# Substitutions in a minibinder against a Bacillales ABC transporter

Target, an ABC transporter from Bacillales (possibly a single domain): MIITDKKLIEIYDNWQEKLDADEWYFSNAFESISKDMSSESAFNYIPEVIYILLNLYEDYLIWETLYFLIDLYRIAETTEIHPTLDKNWSALREHIQKYEDSYSTPYQELKRFLRIKK

Starting binder: SLKERRRRAIREFENLVRLKPNATDDEIREIGVETVRRVGLKPEGDPEFYERLLALGVEVRDRERARQ

Structure prediction before any mutation:
């Protein structure tokens, strides 16, 4: 699995130090990626975020990144489940449940938004 | 910790405001109060943080309106 966008990867580099210095770090970092996206670009970016989520091992990072995924879907203006998300859903759910409770707000919001029942 | 609660409040608030691009300033303030209370904070406990949070909410709403 190759994550190709270095801007996204760099968000997570030394994240604790960056966040300790600036409570607004993730808000600004994700905005810098999404601010100029068209609906089409946001939808096509979803695979980058799915692959990151599968490689995150901190509940806070998963929580933040799930909200970023929701924001991409809002920009994309669709409820279509991206093929990458569909293909990886079982693995993603299993991964999230190890690090984020299945009752977590962004996980449940994502499922509701996309009408995922499982 | 207080820092973790503030960080969670920021993310939760942005998400809620993005869902309501027609919210008035008063409605944004109400969302802000509820958001900080959900994470165990009070607006009066850190007024500078709360005012910055509200400013972010107004900015997020205005960007969402412009996009629509």
């Amino acid at each position: 699995m190759i994550i190709t966008d270095k801007k996204l990867i760099e968000i997570y580099d030394n994240w604790q130090e960056k966040l300790d210095a600036d409570e607004w770090y993730f808000s600004n970092a994700f905005e810098s990626i999404s601010k100029d996206m068209s609906s089409e670009s946001a939808f096509n970016y979803i695979p980058e975020v799915i692959y990151i989520l599968l490689n995150l091992y901190e509940d806070y990072l998963i929580w933040e990144t799930l909200y970023f995924l929701i924001d991409l879907y809002r920009i994309a203006e669709t409820t279509e489940i991206h093929p990458t998300l569909d293909k990886n859903w079982s693995a993603l759910r299993e991964h999230i449940q190890k690090y984020e409770d299945s009752y977590s707000t962004p996980y449940q919001e994502l499922k509701r938004f996309l009408r995922i029942k499982k | 910790s207080l820092k973790e609660r503030r960080r969670r409040a920021i993310r939760e608030f942005e998400n809620l405001v993005r869902l309501k691009p027609n919210a008035t300033d008063d409605e944004i303030r109400e969302i802000g109060v509820e958001t900080v209370r959900r994470v165990g904070l009070k607006p009066e406990g850190d007024p500078e943080f709360y005012e910055r949070l509200l400013a972010l909410g107004v900015e997020v709403r205005d960007r969402e309106r412009a996009r629509q």

All structures and outcomes here are computed rather than measured, with each effect judged by comparing predicted interfaces.

## Step 1: arginine 6 to histidine, arginine 52 to leucine

What happens when the binder gives up an arginine on both helix 1 and helix 3?

Result: The pair is predicted to destabilize the complex, so the starting design remains the running best. Arg6 forms a salt bridge with target Glu23, and Arg52 lies against target Trp24. The variant cannot be placed reliably, and either substitution could be responsible.

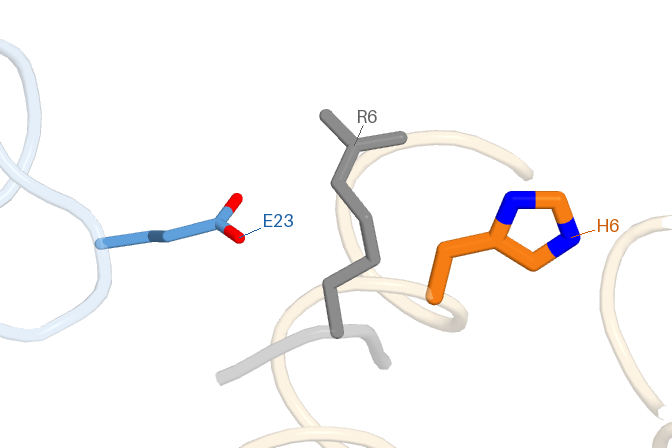
Arginine 6 to histidine beside target Glu23, with the old side chain gray, the new one orange and target residues blue. Dashes in these pictures mark polar contacts in a single prediction; the text goes by what most predictions agree on, which may be fewer bonds.

## Step 2: arginine 11 to methionine, leucine 53 to proline

How does the binder respond to an uncharged position 11 and a proline in helix 3?

Result: Predicted stability is about the same, and neither substitution is kept. Arg11 touches target Trp63, Glu64 and Tyr67, pairing its charge with Glu64, while Met11 retains only Tyr67. Pro53 still meets target Trp24. The binder shifts, bringing its Lys3 and Arg7 onto target Trp63, which may offset the losses.

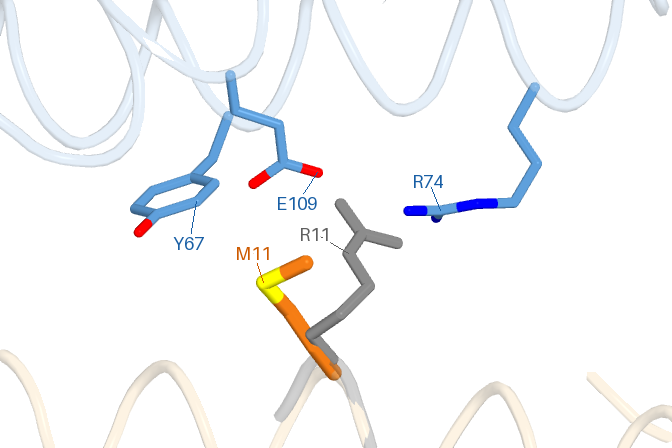
Arginine 11 to methionine near target Tyr67, Arg74 and Glu109, with the old binder laid onto the new pose.

## Step 3: lysine 3 to glycine

Does it matter if the binder loses a side chain near the start of helix 1?

Result: The complex is predicted to be about as stable as before, and Lys3 stays. Its hydrogen bond to the backbone of target Asp20 gives way to glancing contacts from glycine. In the shifted pose, binder Glu4 meets target Leu19 and Tyr60, perhaps compensating.

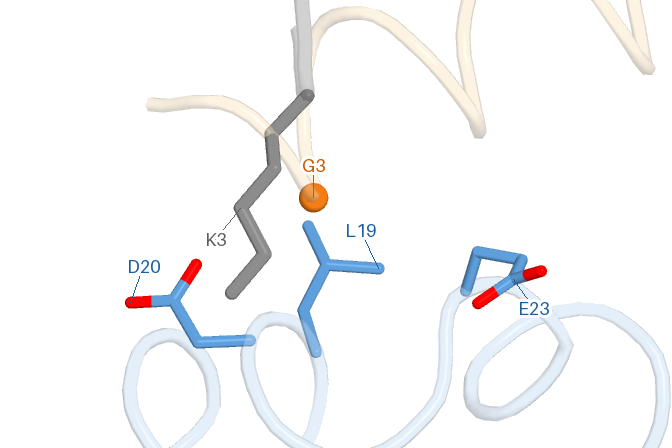
Lysine 3 to glycine beside target Leu19, Asp20 and Glu23.

## Step 4: arginine 11 to glutamate, arginine 52 to methionine

What follows from reversing one binder charge and removing another?

Result: These substitutions are predicted to destabilize the complex and are dropped. No dependable pose emerges. Glu11 would put a negative charge near target Glu64, the old salt-bridge partner, so repulsion is plausible, though Met52 may also contribute.

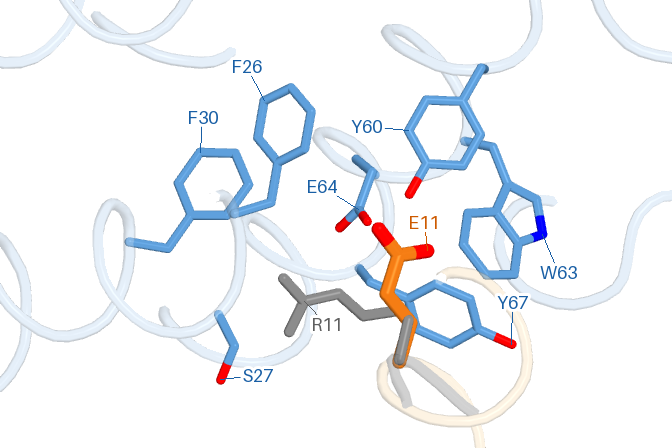
Arginine 11 to glutamate, laid onto the earlier pose, near target Trp63, Glu64 and Tyr67.

## Step 5: arginine 7 to phenylalanine

What does an aromatic ring do at position 7 of the binder's first helix?

Result: It leaves predicted stability essentially unchanged and is not adopted. Arg7 rests on target Leu19 and Tyr60 and forms a salt bridge with Asp20, whereas Phe7 only grazes Asp20. Those arginine contacts seem dispensable here.

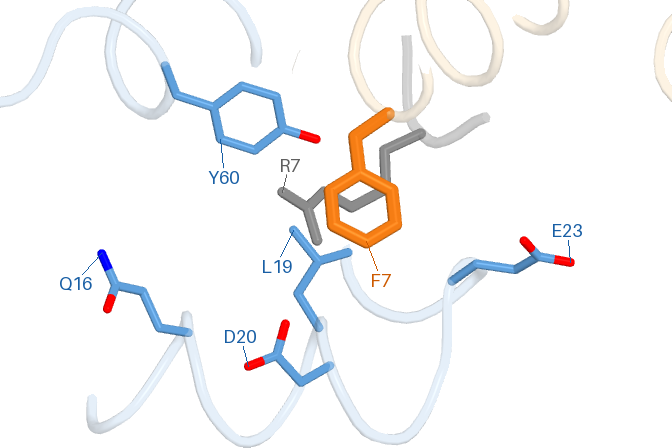
Arginine 7 to phenylalanine near target Leu19, Asp20 and Tyr60.

## Step 6: arginine 7 to tyrosine, leucine 53 to valine

What if that ring carries a hydroxyl and binder position 53 shrinks?

Result: The combination is predicted to destabilize the complex, leaving the running best in place. The variant's placement is uncertain, including whether Val53 reaches target Trp24 as leucine does. Both positions have tolerated other substitutions, so the old contacts do not explain this outcome.

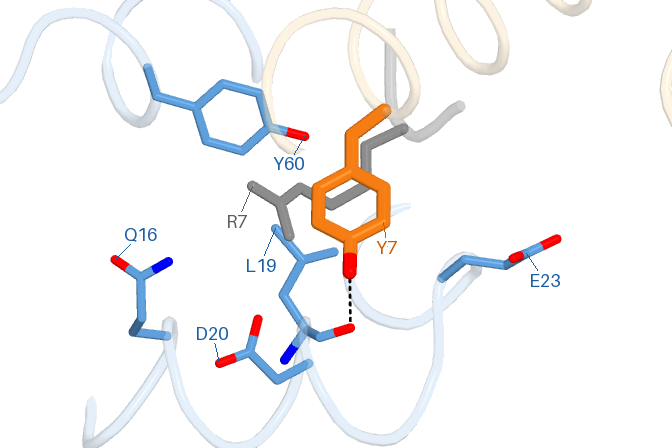
Arginine 7 to tyrosine near target Leu19, Asp20 and Tyr60.

## Step 7: arginine 11 to serine, glutamate 14 to leucine

How does the binder fare with neutral residues at these neighbouring sites on helix 1?

Result: Destabilization is predicted, and the pair is set aside. The new contacts cannot be read with confidence. Serine is probably too short to span target Trp63, Glu64 and Tyr67, and leucine's side chain cannot reproduce Glu14's hydrogen bond to target Ser27. Their separate effects are unknown.

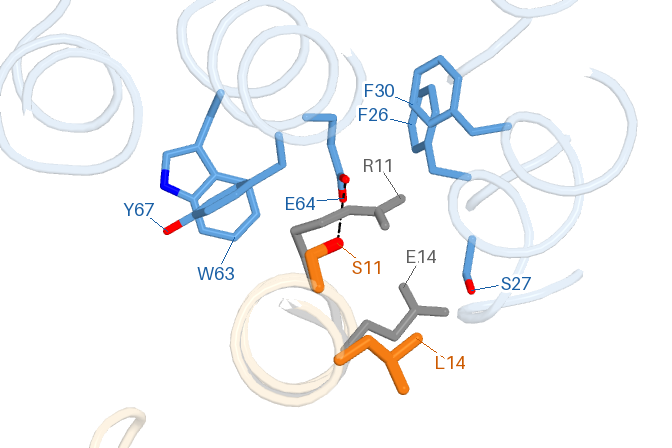
Arginine 11 to serine and glutamate 14 to leucine near target Ser27, Trp63, Glu64 and Tyr67.

## Step 8: arginine 8 to glutamine, arginine 52 to aspartate

What comes of shortening binder side chains that lie on the target's aromatic rings?

Result: Little change in stability is predicted, so the running best stands. Gln8 keeps target Trp63 but loses Tyr60, and Asp52 still touches target Trp24. Binder Lys3 gains a salt bridge to target Glu23, while Arg7 and Arg11 lose theirs. Position 52 apparently need not be positive in this setting.

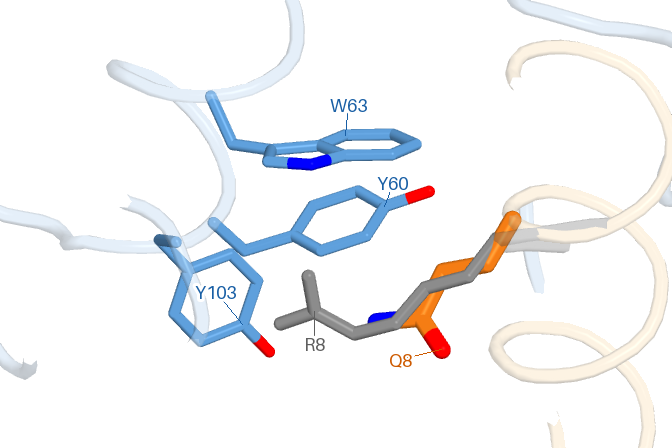
Arginine 8 to glutamine beside target Tyr60, Trp63 and Tyr103.

## Step 9: arginine 63 to methionine

What is the effect of removing a charge late in the binder's third helix?

Result: This substitution is predicted to stabilize the complex, and Met63 enters the running best. Arg63 forms a salt bridge with target Glu31, yet methionine makes no lasting contact. Binder Lys3, Arg7 and Arg11 rearrange much as in step 8, where stability held level, so the contacts do not explain the gain.

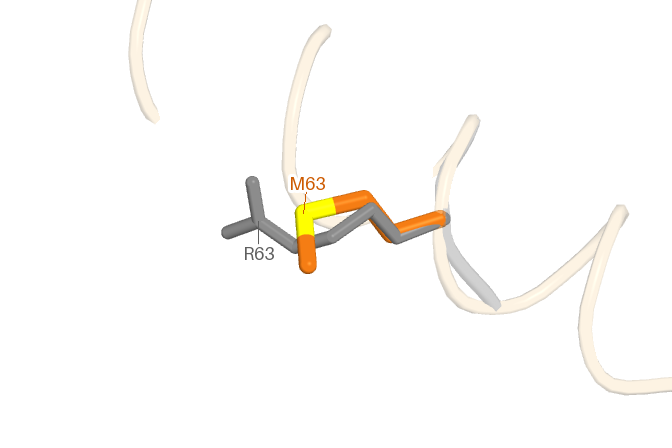
Arginine 63 to methionine, with the old binder laid onto the new pose and no target residue close enough to draw.

## Step 10: glutamate 12 to isoleucine, leucine 56 to tryptophan

How does more nonpolar surface on binder helices 1 and 3 affect the complex?

Result: The pair is predicted to stabilize it greatly, and both substitutions are carried forward. Ile12 keeps target Trp63 while giving up Glu12's contact with Thr105 and hydrogen bond to Tyr67 on the target. Trp56 keeps target Trp24 and adds Ser27. The pose shifts, letting binder Arg7 and Arg8 pair with target Asp20 and Asp101, respectively. Better nonpolar cover for the target's tryptophans is a likely reason, but neither substitution can be credited alone.

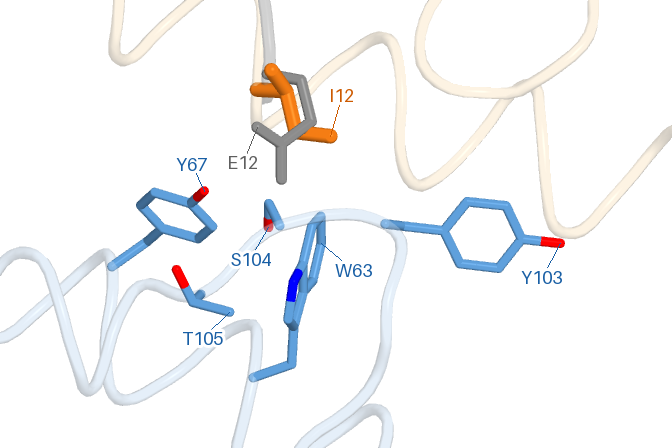
Glutamate 12 to isoleucine near target Trp63, Tyr67 and Thr105.

## Step 11: arginine 5 to glutamate, arginine 52 to leucine

What happens when the running best becomes less positive on both of these helices?

Result: A large destabilization is predicted, and both arginines stay. Arg5 has no regular partner, while Arg52 now pairs with target Asp22 besides touching Trp24. The variant has no trustworthy pose. Weaker attraction to this acidic face of the target may contribute.

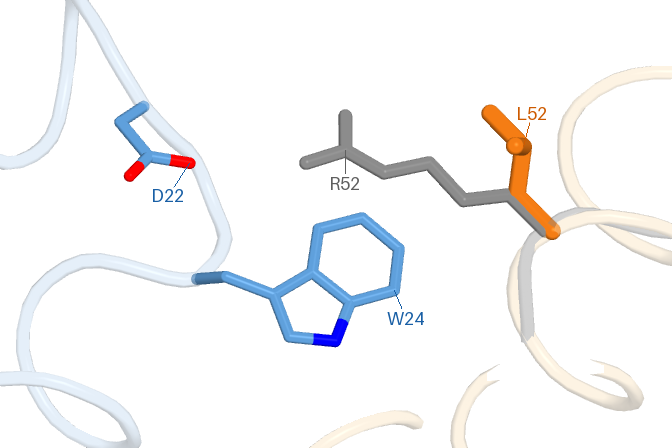
Arginine 52 to leucine, laid onto the earlier pose, beside target Asp22 and Trp24.

## Step 12: arginine 52 to phenylalanine, glutamate 64 to tryptophan

How do aromatic rings compare with charges along the binder's third helix?

Result: They are predicted to destabilize the complex severely and are not kept. Neither ring can reproduce the salt bridges from Arg52 to target Asp22 and from Glu64 to target Arg74. That may account for the loss, although the variant's binding position is unresolved.

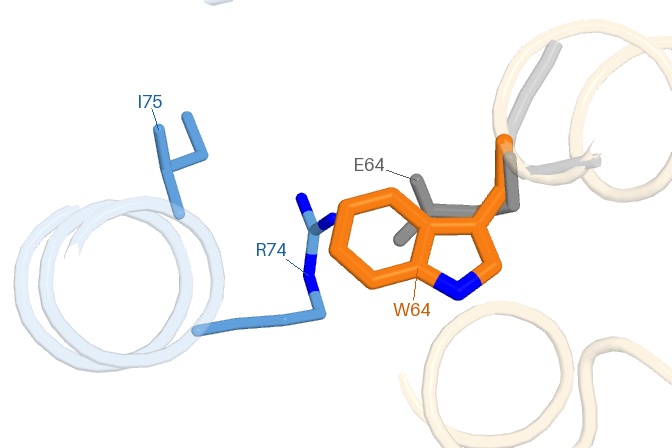
Glutamate 64 to tryptophan, laid onto the earlier pose, beside target Arg74 and Ile75.

## Step 13: arginine 6 to serine, arginine 67 to isoleucine

What if an arginine is replaced near each end of the binder?

Result: The prediction is a strongly destabilized complex, so the running best is retained. Arg6 pairs with target Glu23, and Arg67 rests on target Ile75, near the like charge of Arg74. Losing the salt bridge may outweigh any relief of repulsion, but there is no reliable pose to check.

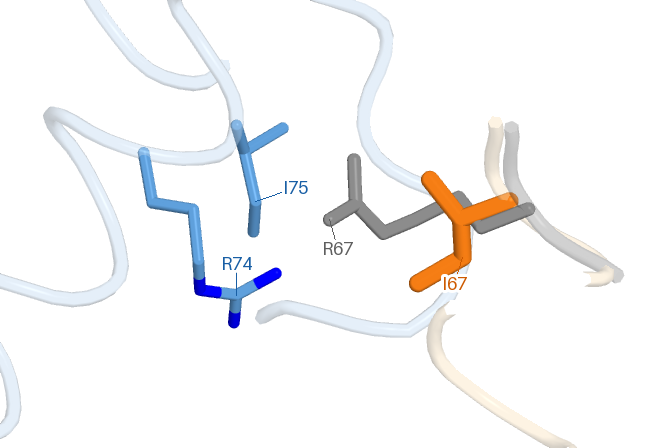
Arginine 67 to isoleucine, laid onto the earlier pose, beside target Arg74 and Ile75.

## Step 14: arginine 5 to tryptophan

What does a large ring do at position 5, early in the binder's first helix?

Result: It is predicted to destabilize the complex, and Arg5 stays. Trp5 reaches target Tyr103, where arginine has no persistent contact, so the contacts alone do not explain the loss. As in step 11, the missing positive charge may matter.

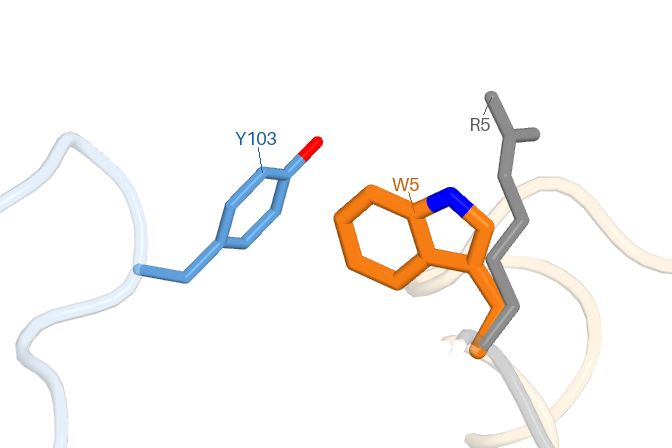
Arginine 5 to tryptophan beside target Tyr103.

## Step 15: asparagine 15 to histidine, arginine 18 to lysine

How do fairly conservative substitutions play out toward the end of binder helix 1?

Result: Together they are predicted to stabilize the complex, and both join the running best. His15 preserves asparagine's contact with target Tyr67 and hydrogen bond to Glu109, and now also lies against Glu109. Lys18 keeps the salt bridge to target Glu31 and adds one to Asp71, while staying near Arg74. Either may fit this polar patch better, but their effects are not separated.

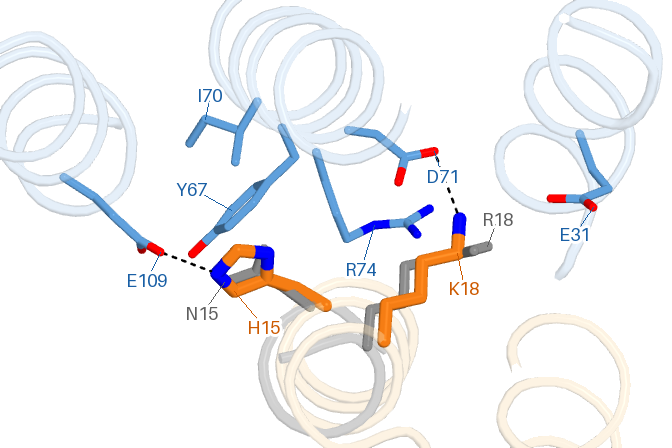
Asparagine 15 to histidine and arginine 18 to lysine near target Glu31, Tyr67, Asp71, Arg74 and Glu109.

## Step 16: arginine 6 to glutamine, lysine 18 to arginine

What happens if binder position 6 turns neutral while position 18 returns to arginine?

Result: The pair is predicted to destabilize the complex sharply and is dropped. Gln6 only brushes target Glu23, losing the salt bridge, although binder Lys3 picks one up there. Arg18 pairs with target Asp71 but not Glu31. Both lost charge pairs may contribute.

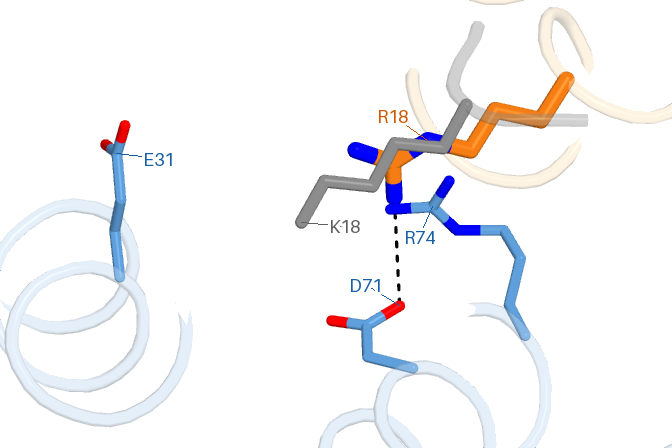
Lysine 18 to arginine beside target Glu31, Asp71 and Arg74.

## Step 17: glutamate 64 to phenylalanine

What does a ring at binder position 64 do with no accompanying substitution?

Result: Phenylalanine is predicted to destabilize the complex, so Glu64 remains. The ring lies against target Arg74 but cannot form glutamate's salt bridge with it. This suggests that an opposite charge suits Arg74 better than packing alone.

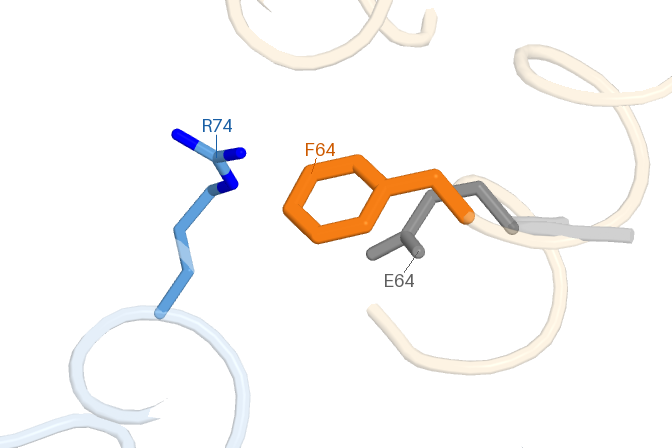
Glutamate 64 to phenylalanine beside target Arg74.

## Step 18: arginine 8 to methionine, glutamate 64 to arginine

How does the binder fare with a nonpolar position 8 and a positive position 64?

Result: A destabilized complex is predicted, and neither substitution is adopted. Met8 holds target Trp63 but loses Tyr60. Position 64 switches partners from target Arg74 to Asp71, and binder Lys18 loses its contact with Arg74. Step 8 tolerates the same Tyr60 loss, which points tentatively to position 64.

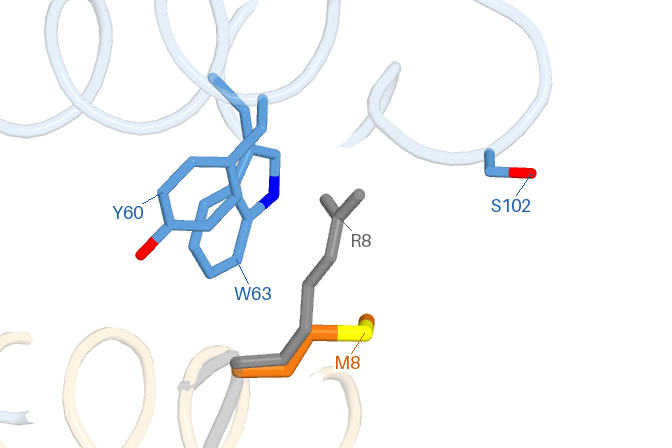
Arginine 8 to methionine beside target Tyr60, Trp63 and Ser102.

## Step 19: arginine 7 to isoleucine, arginine 11 to tyrosine

What follows when a branched side chain and a ring replace arginines in the middle of binder helix 1?

Result: They are predicted to destabilize the complex greatly, and the running best is unchanged. Ile7 touches target Leu19, Glu23 and Tyr60. Tyr11 keeps the old neighbours and adds target Phe26, Ser27 and Phe30. However, the arginines' salt bridges to target Asp20 and Glu64 vanish. Earlier variants lose these bridges without penalty, so reduced overall charge or poorer fit may matter more.

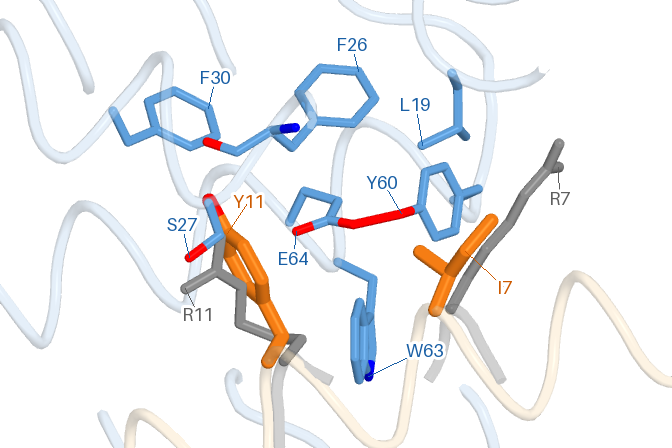
Arginine 7 to isoleucine and arginine 11 to tyrosine near target Leu19, Phe26, Phe30, Tyr60, Trp63 and Glu64.

## The best design overall

The best design comes from step 15 and carries Ile12, His15, Lys18, Trp56 and Met63. Together these are predicted to stabilize the complex greatly relative to the start, and the interface is modelled with confidence.

Final binder: SLKERRRRAIRIFEHLVKLKPNATDDEIREIGVETVRRVGLKPEGDPEFYERLLAWGVEVRDMERARQ

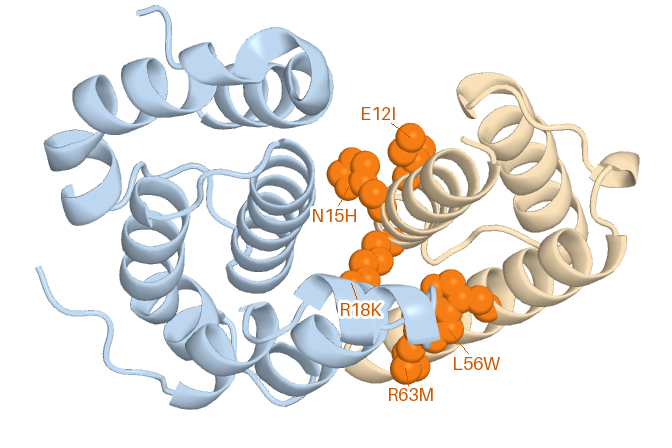
The whole final complex, with the target pale blue, the binder pale orange and side chains that differ from the start as orange spheres.

## What this target wants from a binder

The predictions favor nonpolar cover for the target's tryptophans. Binder Ile10, Phe49, Arg52 and Trp56 gather around target Trp24, while binder Arg8, Arg11 and Ile12 meet target Trp63. The largest predicted gain comes with isoleucine at 12 and tryptophan at 56 together.

Along helix 1, they favor long, positive side chains facing the target's acids: binder Arg6 with Glu23, Arg7 with Asp20, Arg11 with Glu64, and Lys18 with Glu31 and Asp71. Every variant lacking Arg6 fares worse, although each carries a second substitution. Polar residues supply hydrogen bonds, from binder Glu14 to target Ser27 and from His15 to target Glu109. On helix 3, single substitutions support methionine over arginine at 63 and an acid at 64, facing target Arg74.

The predictions disfavor tryptophan at binder position 5, phenylalanine at 64, and replacing Arg7 and Arg11 together with uncharged residues. Removing two arginines at once is usually unfavorable, though the pair at 8 and 52 is tolerated. Extra packing that costs a complementary charge is generally not expected to strengthen binding.